# Substitutions in a minibinder against a RelE/ParE family toxin

The binder covers a loop and the face of a neighbouring helix on its target, a type II toxin-antitoxin system RelE/ParE family toxin from the TACK group. This surface mixes hydrophobic and charged side chains. All structures and effects on binding here are computed predictions, not measurements.

Target sequence: MDYEKFCSQILDADPKIRFATVYDEWAARVGGGMREGLKNLLSDHAEKELVNLSILDWKARKDMSKWLGKTIYTLGEYDKVKRFSFYLGDDHLLLVSSEKDNDTNTVVDEVIRLYYENQDKKS

Starting binder, 88 residues: PTKEEILEAAERIAREVSEAVARDKARILREAASESDAERRIARSDRKGEFLHDFLDKVAREARAGADLDLLEIELNEIADDRDRIAD

Co-folded model of the target and the binder:
């Protein structure tokens, strides 16, 4: 999958989305970033720590999948932003941040739609 | 396991992670098709090491804080498995 294109499409789909970034299982960025002209609310160090914790959390959620099925996404709702974690297959994590007043279901529906469009590229 | 055993294992695995990254980087330099290919693969190897070192630091902090030592041992075993995958 072209993760740079995927993240660009997410940002283009909703102007209230602040960033969309995909990380691999080693917490390395493989595509995406902040929307042009916006400043990350987190320092580089804080962002790195949150990505590491999200990968660790995902390992625990994989263990629970035998009872609950696969985790599709999680949401952390803060006073200033919404942060979504989407679990792409078994080895990639998409983090999406949106403005607080953005509609949660709209973000989720658009991200899931774009993911499957990029996966289902039949010729 | 005791707290001391967990802390000693974390230090040992940290050294093993550093050694695995060093071996991987040496192999990349011998085998890479170009300088730019080598640079990308070396940076990726370093990121894997950094990722595992961050988890080892977390285990050590939790052991000192009195966390469940049986759970920390499981985490160390998972980190060791990931160490063995650094070279892919």
């Amino acid at each position: 999958m072209d993760y740079e294109k995927f993240c660009s499409q997410i940002l283009d789909a909703d102007p209230k989305i602040r960033f969309a970034t995909v990380y691999d299982e080693w917490a390395a960025r493989v595509g995406g970033g902040m929307r042009e002209g916006l400043k990350n609310l987190l320092s580089d160090h804080a962002e790195k720590e949150l990505v590491n914790l999200s990968i660790l959390d995902w390992k625990a959620r994989k263990d629970m999948s035998k009872w609950l099925g696969k985790t599709i996404y999680t949401l952390g709702e803060y006073d200033k932003v919404k942060r979504f974690s989407f679990y792409l297959g078994d080895d990639h994590l998409l983090l999406v941040s949106s403005e607080k007043d953005n509609d949660t279901n709209t973000v989720v529906d658009e991200v899931i739609r774009l993911y499957y469009e990029n996966q289902d590229k039949k010729s | 396991p005791t707290k001391e055993e967990i802390l000693e294992a974390a230090e040992r695995i940290a050294r093993e992670v550093s050694e695995a990254v060093a071996r991987d980087k040496a192999r990349i330099l011998r085998e890479a098709a170009s300088e730019s290919d080598a640079e990308r693969r070396i940076a990726r190897s370093d990121r894997k090491g950094e990722f595992l070192h961050d988890f080892l630091d977390k285990v050590a902090r939790e052991a000192r804080a009195g966390a469940d030592l049986d759970l920390l041992e499981i985490e160390l075993n998972e980190i060791a498995d990931d160490r063995d995958r650094i070279a892919d």

Each variant is compared with the parent sequence, meaning the best design up to that point.

## R47Q

How does R47Q, in binder helix 2, alter the way the binder recognises the target?

Result: Predicted recognition improves. Arg47 rests against target Ala28. Gln47 keeps that contact and adds hydrogen bonds to the backbone of target Trp26 and Ala27, so its neutral amide probably suits this loop better. R47Q is carried forward.

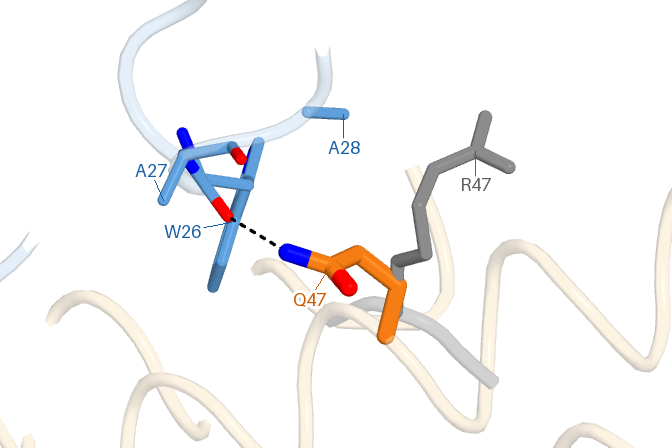
R47Q beside target Trp26, Ala27 and Ala28, with the old side chain gray, the new one orange and target residues blue. Throughout, dashed lines are the polar contacts of just the one model drawn; some don't hold up in repeat predictions, and the text doesn't count them.

## D82P

Would the binder bind better or worse after D82P, in helix 3?

Result: Far worse, by prediction. Asp82 lies against target Trp26 and forms a salt bridge with target Lys59. With proline, the binder cannot be placed reliably. Proline removes the charge and lacks a backbone NH, so it may also distort the helix. Asp82 stays.

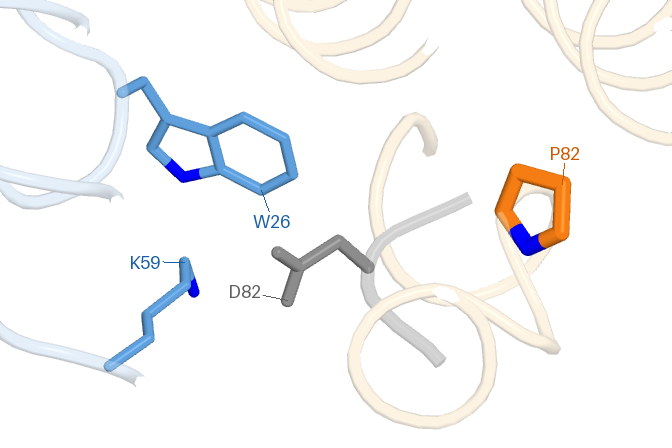
D82P laid onto the parent's pose, with target Trp26 and Lys59.

## F51W

If F51W were made in helix 2, would you call the variant a stronger or weaker binder?

Result: Much weaker, as modelled. Phe51 nestles among target Trp26, Ala27, Asn52 and Ile55, whereas the variant has no dependable binding arrangement. The larger indole may not fit between the target's loop and helix. Phe51 is retained.

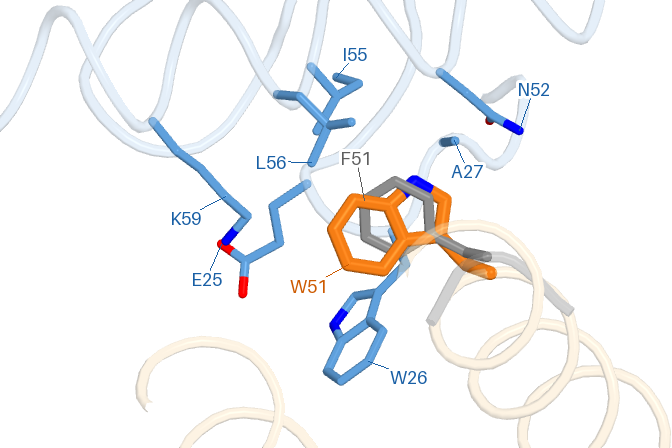
F51W among target residues including Trp26, Ala27, Asn52 and Ile55.

## D82Y

What does D82Y do to recognition of the target?

Result: Recognition is predicted to improve. Tyr82 gives up the salt bridge to target Lys59, but lies against target Glu25, Trp26 and Lys59 and hydrogen-bonds to the Glu25 backbone. Binder Arg44 and Ile86 now reach target Trp26, and binder Glu78 meets target Lys59. These gains apparently outweigh contacts lost by binder Gln47, Glu50 and Asp54. D82Y joins the parent sequence.

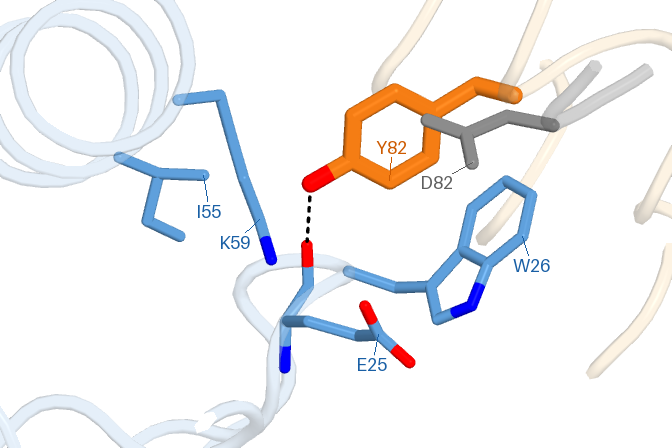
D82Y with target Glu25, Trp26, Ile55 and Lys59.

## K58Y

Would binding be better or worse after K58Y, in helix 2?

Result: Better, by prediction. Lys58 touches target Leu53 and Leu56. Tyr58 touches only Leu53, while binder Glu78 gains contact with target Ala60. An aromatic ring plausibly suits this hydrophobic patch better than a charged side chain. K58Y is kept.

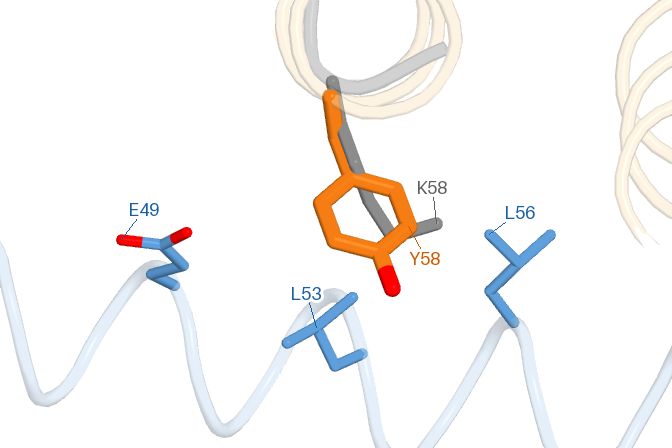
K58Y near target Glu49, Leu53 and Leu56.

## Y82F

Does Y82F make a stronger or weaker binder?

Result: A much weaker one is predicted. Phe82 still meets target Trp26 and Lys59, but loses both the packing against target Glu25 and the hydrogen bond to its backbone. Binder Ile74 also leaves target Ala60. Since only the hydroxyl is removed, that group appears to anchor the ring. Tyr82 stays.

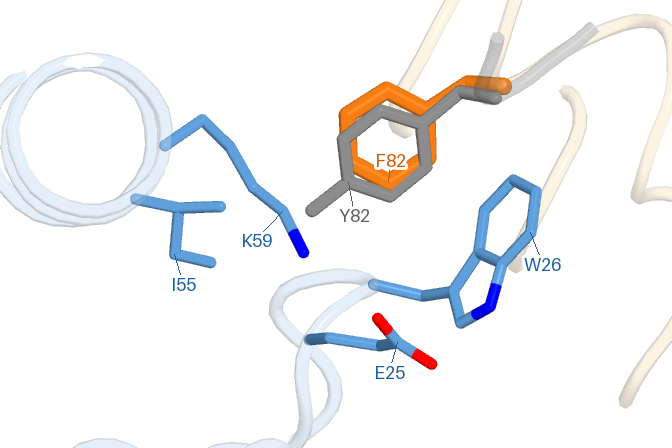
Y82F with target Glu25, Trp26, Ile55 and Lys59.

## E78V

How does E78V, in helix 3, alter recognition?

Result: Predicted recognition is essentially unchanged. Glu78 lies against target Lys59 and Ala60, and Val78 keeps both contacts while adding target Leu56. The negative charge seems dispensable, yet the extra hydrophobic contact brings no clear gain. E78V is not adopted.

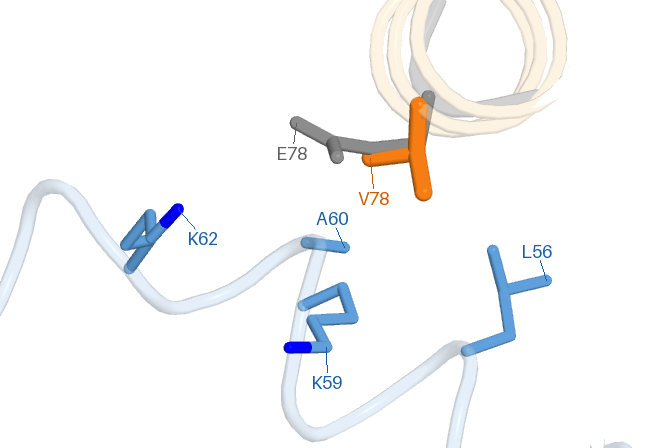
E78V facing target Leu56, Lys59, Ala60 and Lys62.

## R85I

Would the binder bind better or worse after R85I, in helix 3?

Result: Far worse, as computed. Arg85 forms a salt bridge with target Glu25, which the short, nonpolar Ile85 replaces with a contact to target Trp26. Binder Ile74 and Glu78 lose target Ala60, and binder Tyr82 loses its packing on Glu25. The charge pair may help seat the whole helix. Arg85 remains.

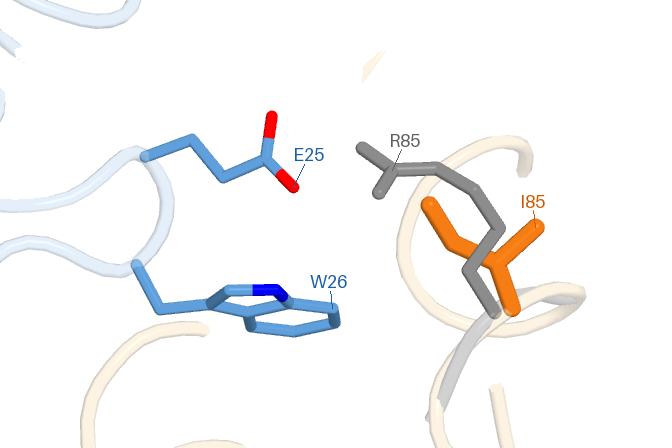
R85I beside target Glu25 and Trp26.

## E78Y

With E78Y, would you expect a stronger or weaker binder?

Result: Neither; predicted binding is comparable. Tyr78 keeps glutamate's contacts with target Lys59 and Ala60, reaches target Leu56 and hydrogen-bonds to target Asp63. However, binder Arg85 approaches the like-charged target Lys59, and binder Ile74 loses target Ala60, so gains and costs may cancel. The parent sequence stands.

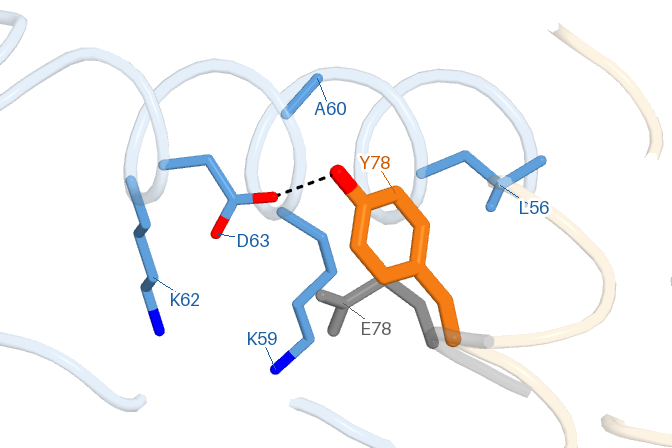
E78Y with target Leu56, Lys59, Ala60, Lys62 and Asp63.

## F51H

How does F51H change the way the binder recognises the target?

Result: Predicted recognition worsens sharply. Like Phe51, His51 touches target Trp26, Ala27 and Asn52, and it even adds a hydrogen bond to Asn52. Yet binder helix 3 loses packing against target Ala60 and Glu25. One hydrogen bond may not repay the cost of burying a polar ring. F51H is dropped.

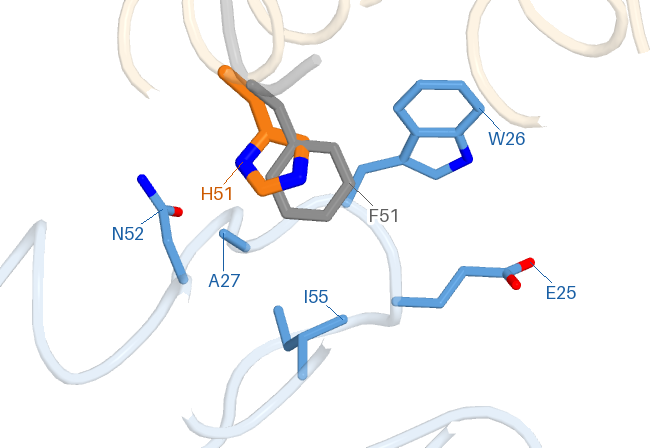
F51H among target Glu25, Trp26, Ala27, Asn52 and Ile55.

## K48V

Would binding be better or worse after K48V, in binder helix 2?

Result: Far worse, the prediction suggests. Binder Lys48 lies against target Trp26, while the valine variant yields no trustworthy placement. Lysine's long carbon chain can cover an aromatic ring; valine is probably too short for that, and it is also less favorable in helices. The lysine is retained.

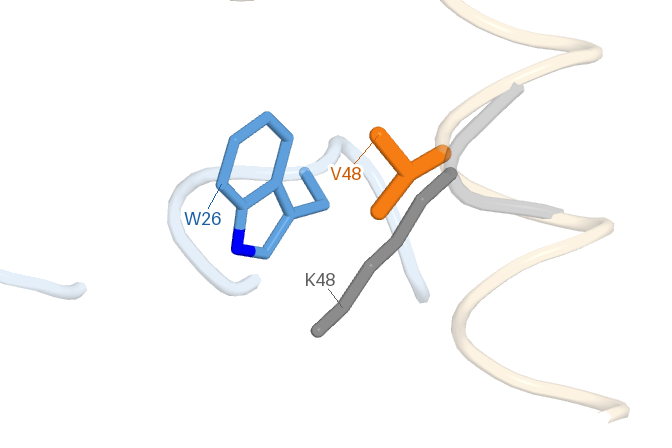
K48V next to target Trp26.

## L52Y

If L52Y were made in helix 2, would the binder be stronger or weaker?

Result: Much weaker, as modelled. Both leucine and tyrosine touch target Trp26, but the surrounding contacts shift. Binder Gln47 trades its hydrogen bond to the Trp26 backbone for simple packing, binder Phe51 exchanges target Ala27 for Leu56, and binder Phe55 leaves target Asn52. The bulkier ring seems to disturb the fit around the loop. Leu52 stays.

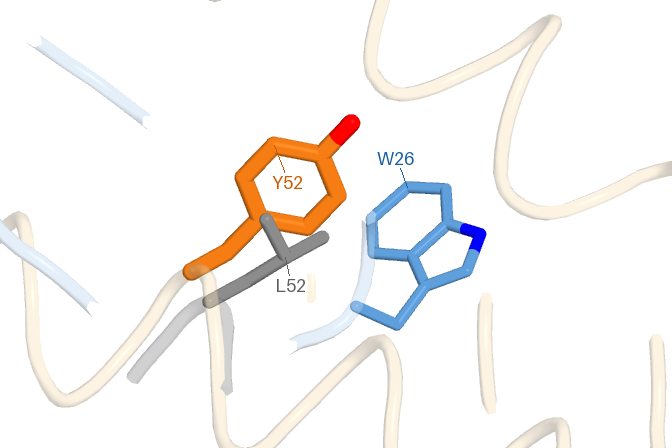
L52Y beside target Trp26.

## Y82E

What happens to recognition with Y82E?

Result: It is predicted to worsen greatly. Glu82 forms a salt bridge with target Lys59, but forfeits tyrosine's hydrogen bond to the target Glu25 backbone and brings a negative charge near that acidic residue. Binder Phe55, Ile74 and Glu75 also lose contacts. Repulsion and the missing hydrogen bond likely outweigh the new charge pair. Y82E is set aside.

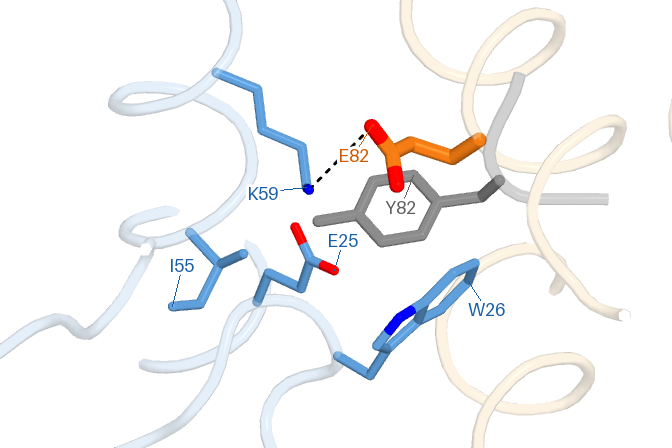
Y82E with target Glu25, Trp26, Ile55 and Lys59.

## L71V

Would the binder bind better or worse after L71V, in helix 3?

Result: Neither; binding is expected to be similar. Leucine and valine both only graze target Arg61, so shortening this peripheral side chain presumably changes little. The parent sequence keeps Leu71.

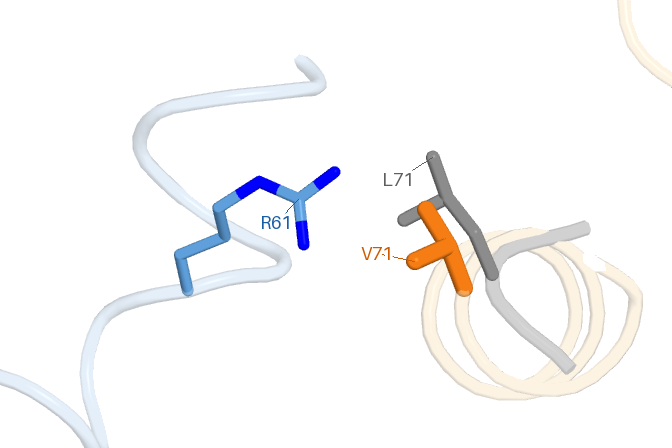
L71V near target Arg61.

## F51V

Does F51V give a stronger or weaker binder?

Result: Neither; computed binding is comparable to before. Val51 only brushes target Trp26, Ala27 and Asn52, which Phe51 contacts more closely. In possible compensation, binder Asp54 hydrogen-bonds to target Asn52, while binder Phe55 and Tyr58 reach target Ile55 and Leu56, respectively. This site seems to tolerate a smaller hydrophobic residue better than a larger or more polar one. Phe51 is kept.

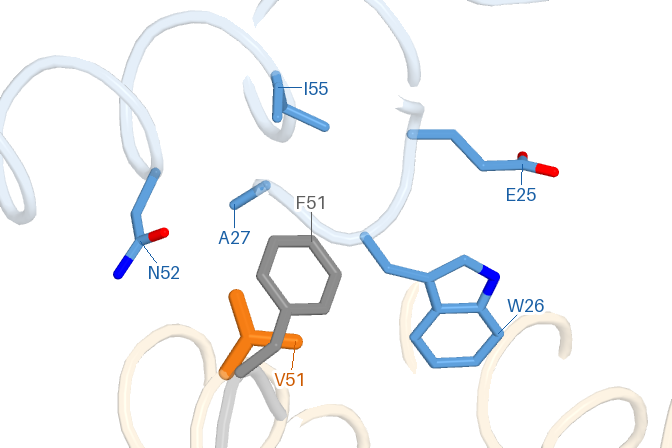
F51V among target Glu25, Trp26, Ala27, Asn52 and Ile55.

## F55L

How does F55L, in helix 2, alter recognition?

Result: Predicted recognition improves. Leu55 preserves phenylalanine's contacts with target Asn52 and Leu56, and binder Tyr58 now reaches Leu56 as well. The smaller side chain may leave room for that tyrosine, one helical turn away, to settle. F55L is carried forward.

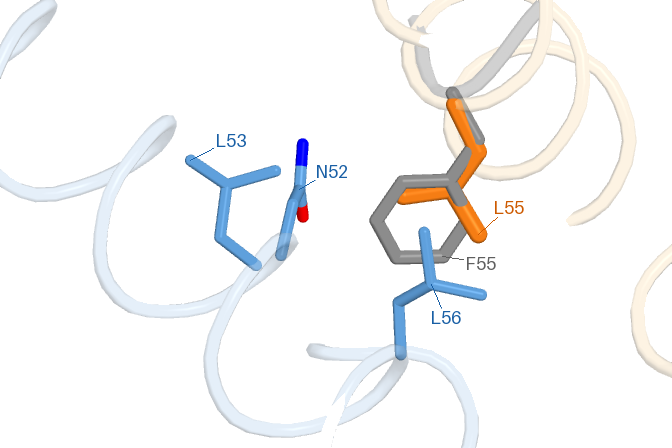
F55L with target Asn52, Leu53 and Leu56.

## R47Q+F55L+K58Y+D82Y

The best design overall combines these four substitutions. It is predicted to bind far better than the starting binder, and its interface is modelled with confidence.

Final sequence: PTKEEILEAAERIAREVSEAVARDKARILREAASESDAERRIARSDQKGEFLHDLLDYVAREARAGADLDLLEIELNEIADYRDRIAD

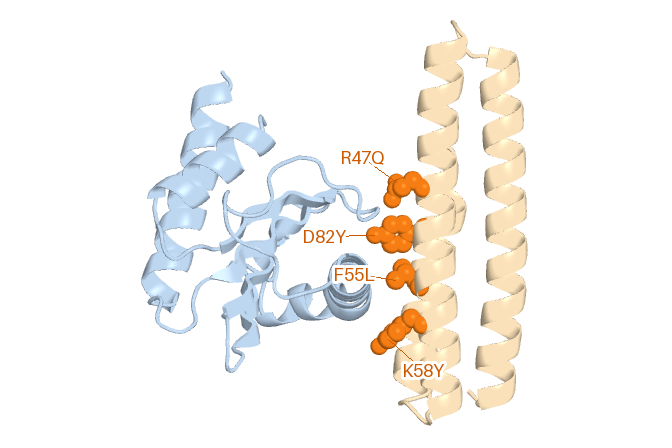
The final complex, with the target pale blue, the binder pale orange and side chains that differ from the start as orange spheres.

## What this target wants from a binder

The predictions favor a binder that surrounds target Trp26, here with Arg44, Lys48, Phe51, Leu52, Tyr82, Arg85 and Ile86. Polar anchors accompany that packing: binder Gln47 and Tyr82 hydrogen-bond to the loop's backbone, while binder Arg44 and Arg85 pair with target Asp24 and Glu25.

Along the target helix, the predictions favor leucine at binder position 55 and tyrosine at 58, together covering target Asn52, Leu53 and Leu56. Complementary charges border this patch, with binder Glu50 and Asp54 meeting target Lys48 and binder Arg61 meeting target Glu49, although no variant tests these pairs directly. Binder positions 71 and 78 tolerate the substitutions tried, and position 51 accepts phenylalanine or valine.

In the binder, the predictions argue against tryptophan or histidine at 51, tyrosine at 52, valine at 48 and isoleucine at 85. At 82, they favor tyrosine's combination of ring and hydroxyl over phenylalanine, proline or either acidic residue.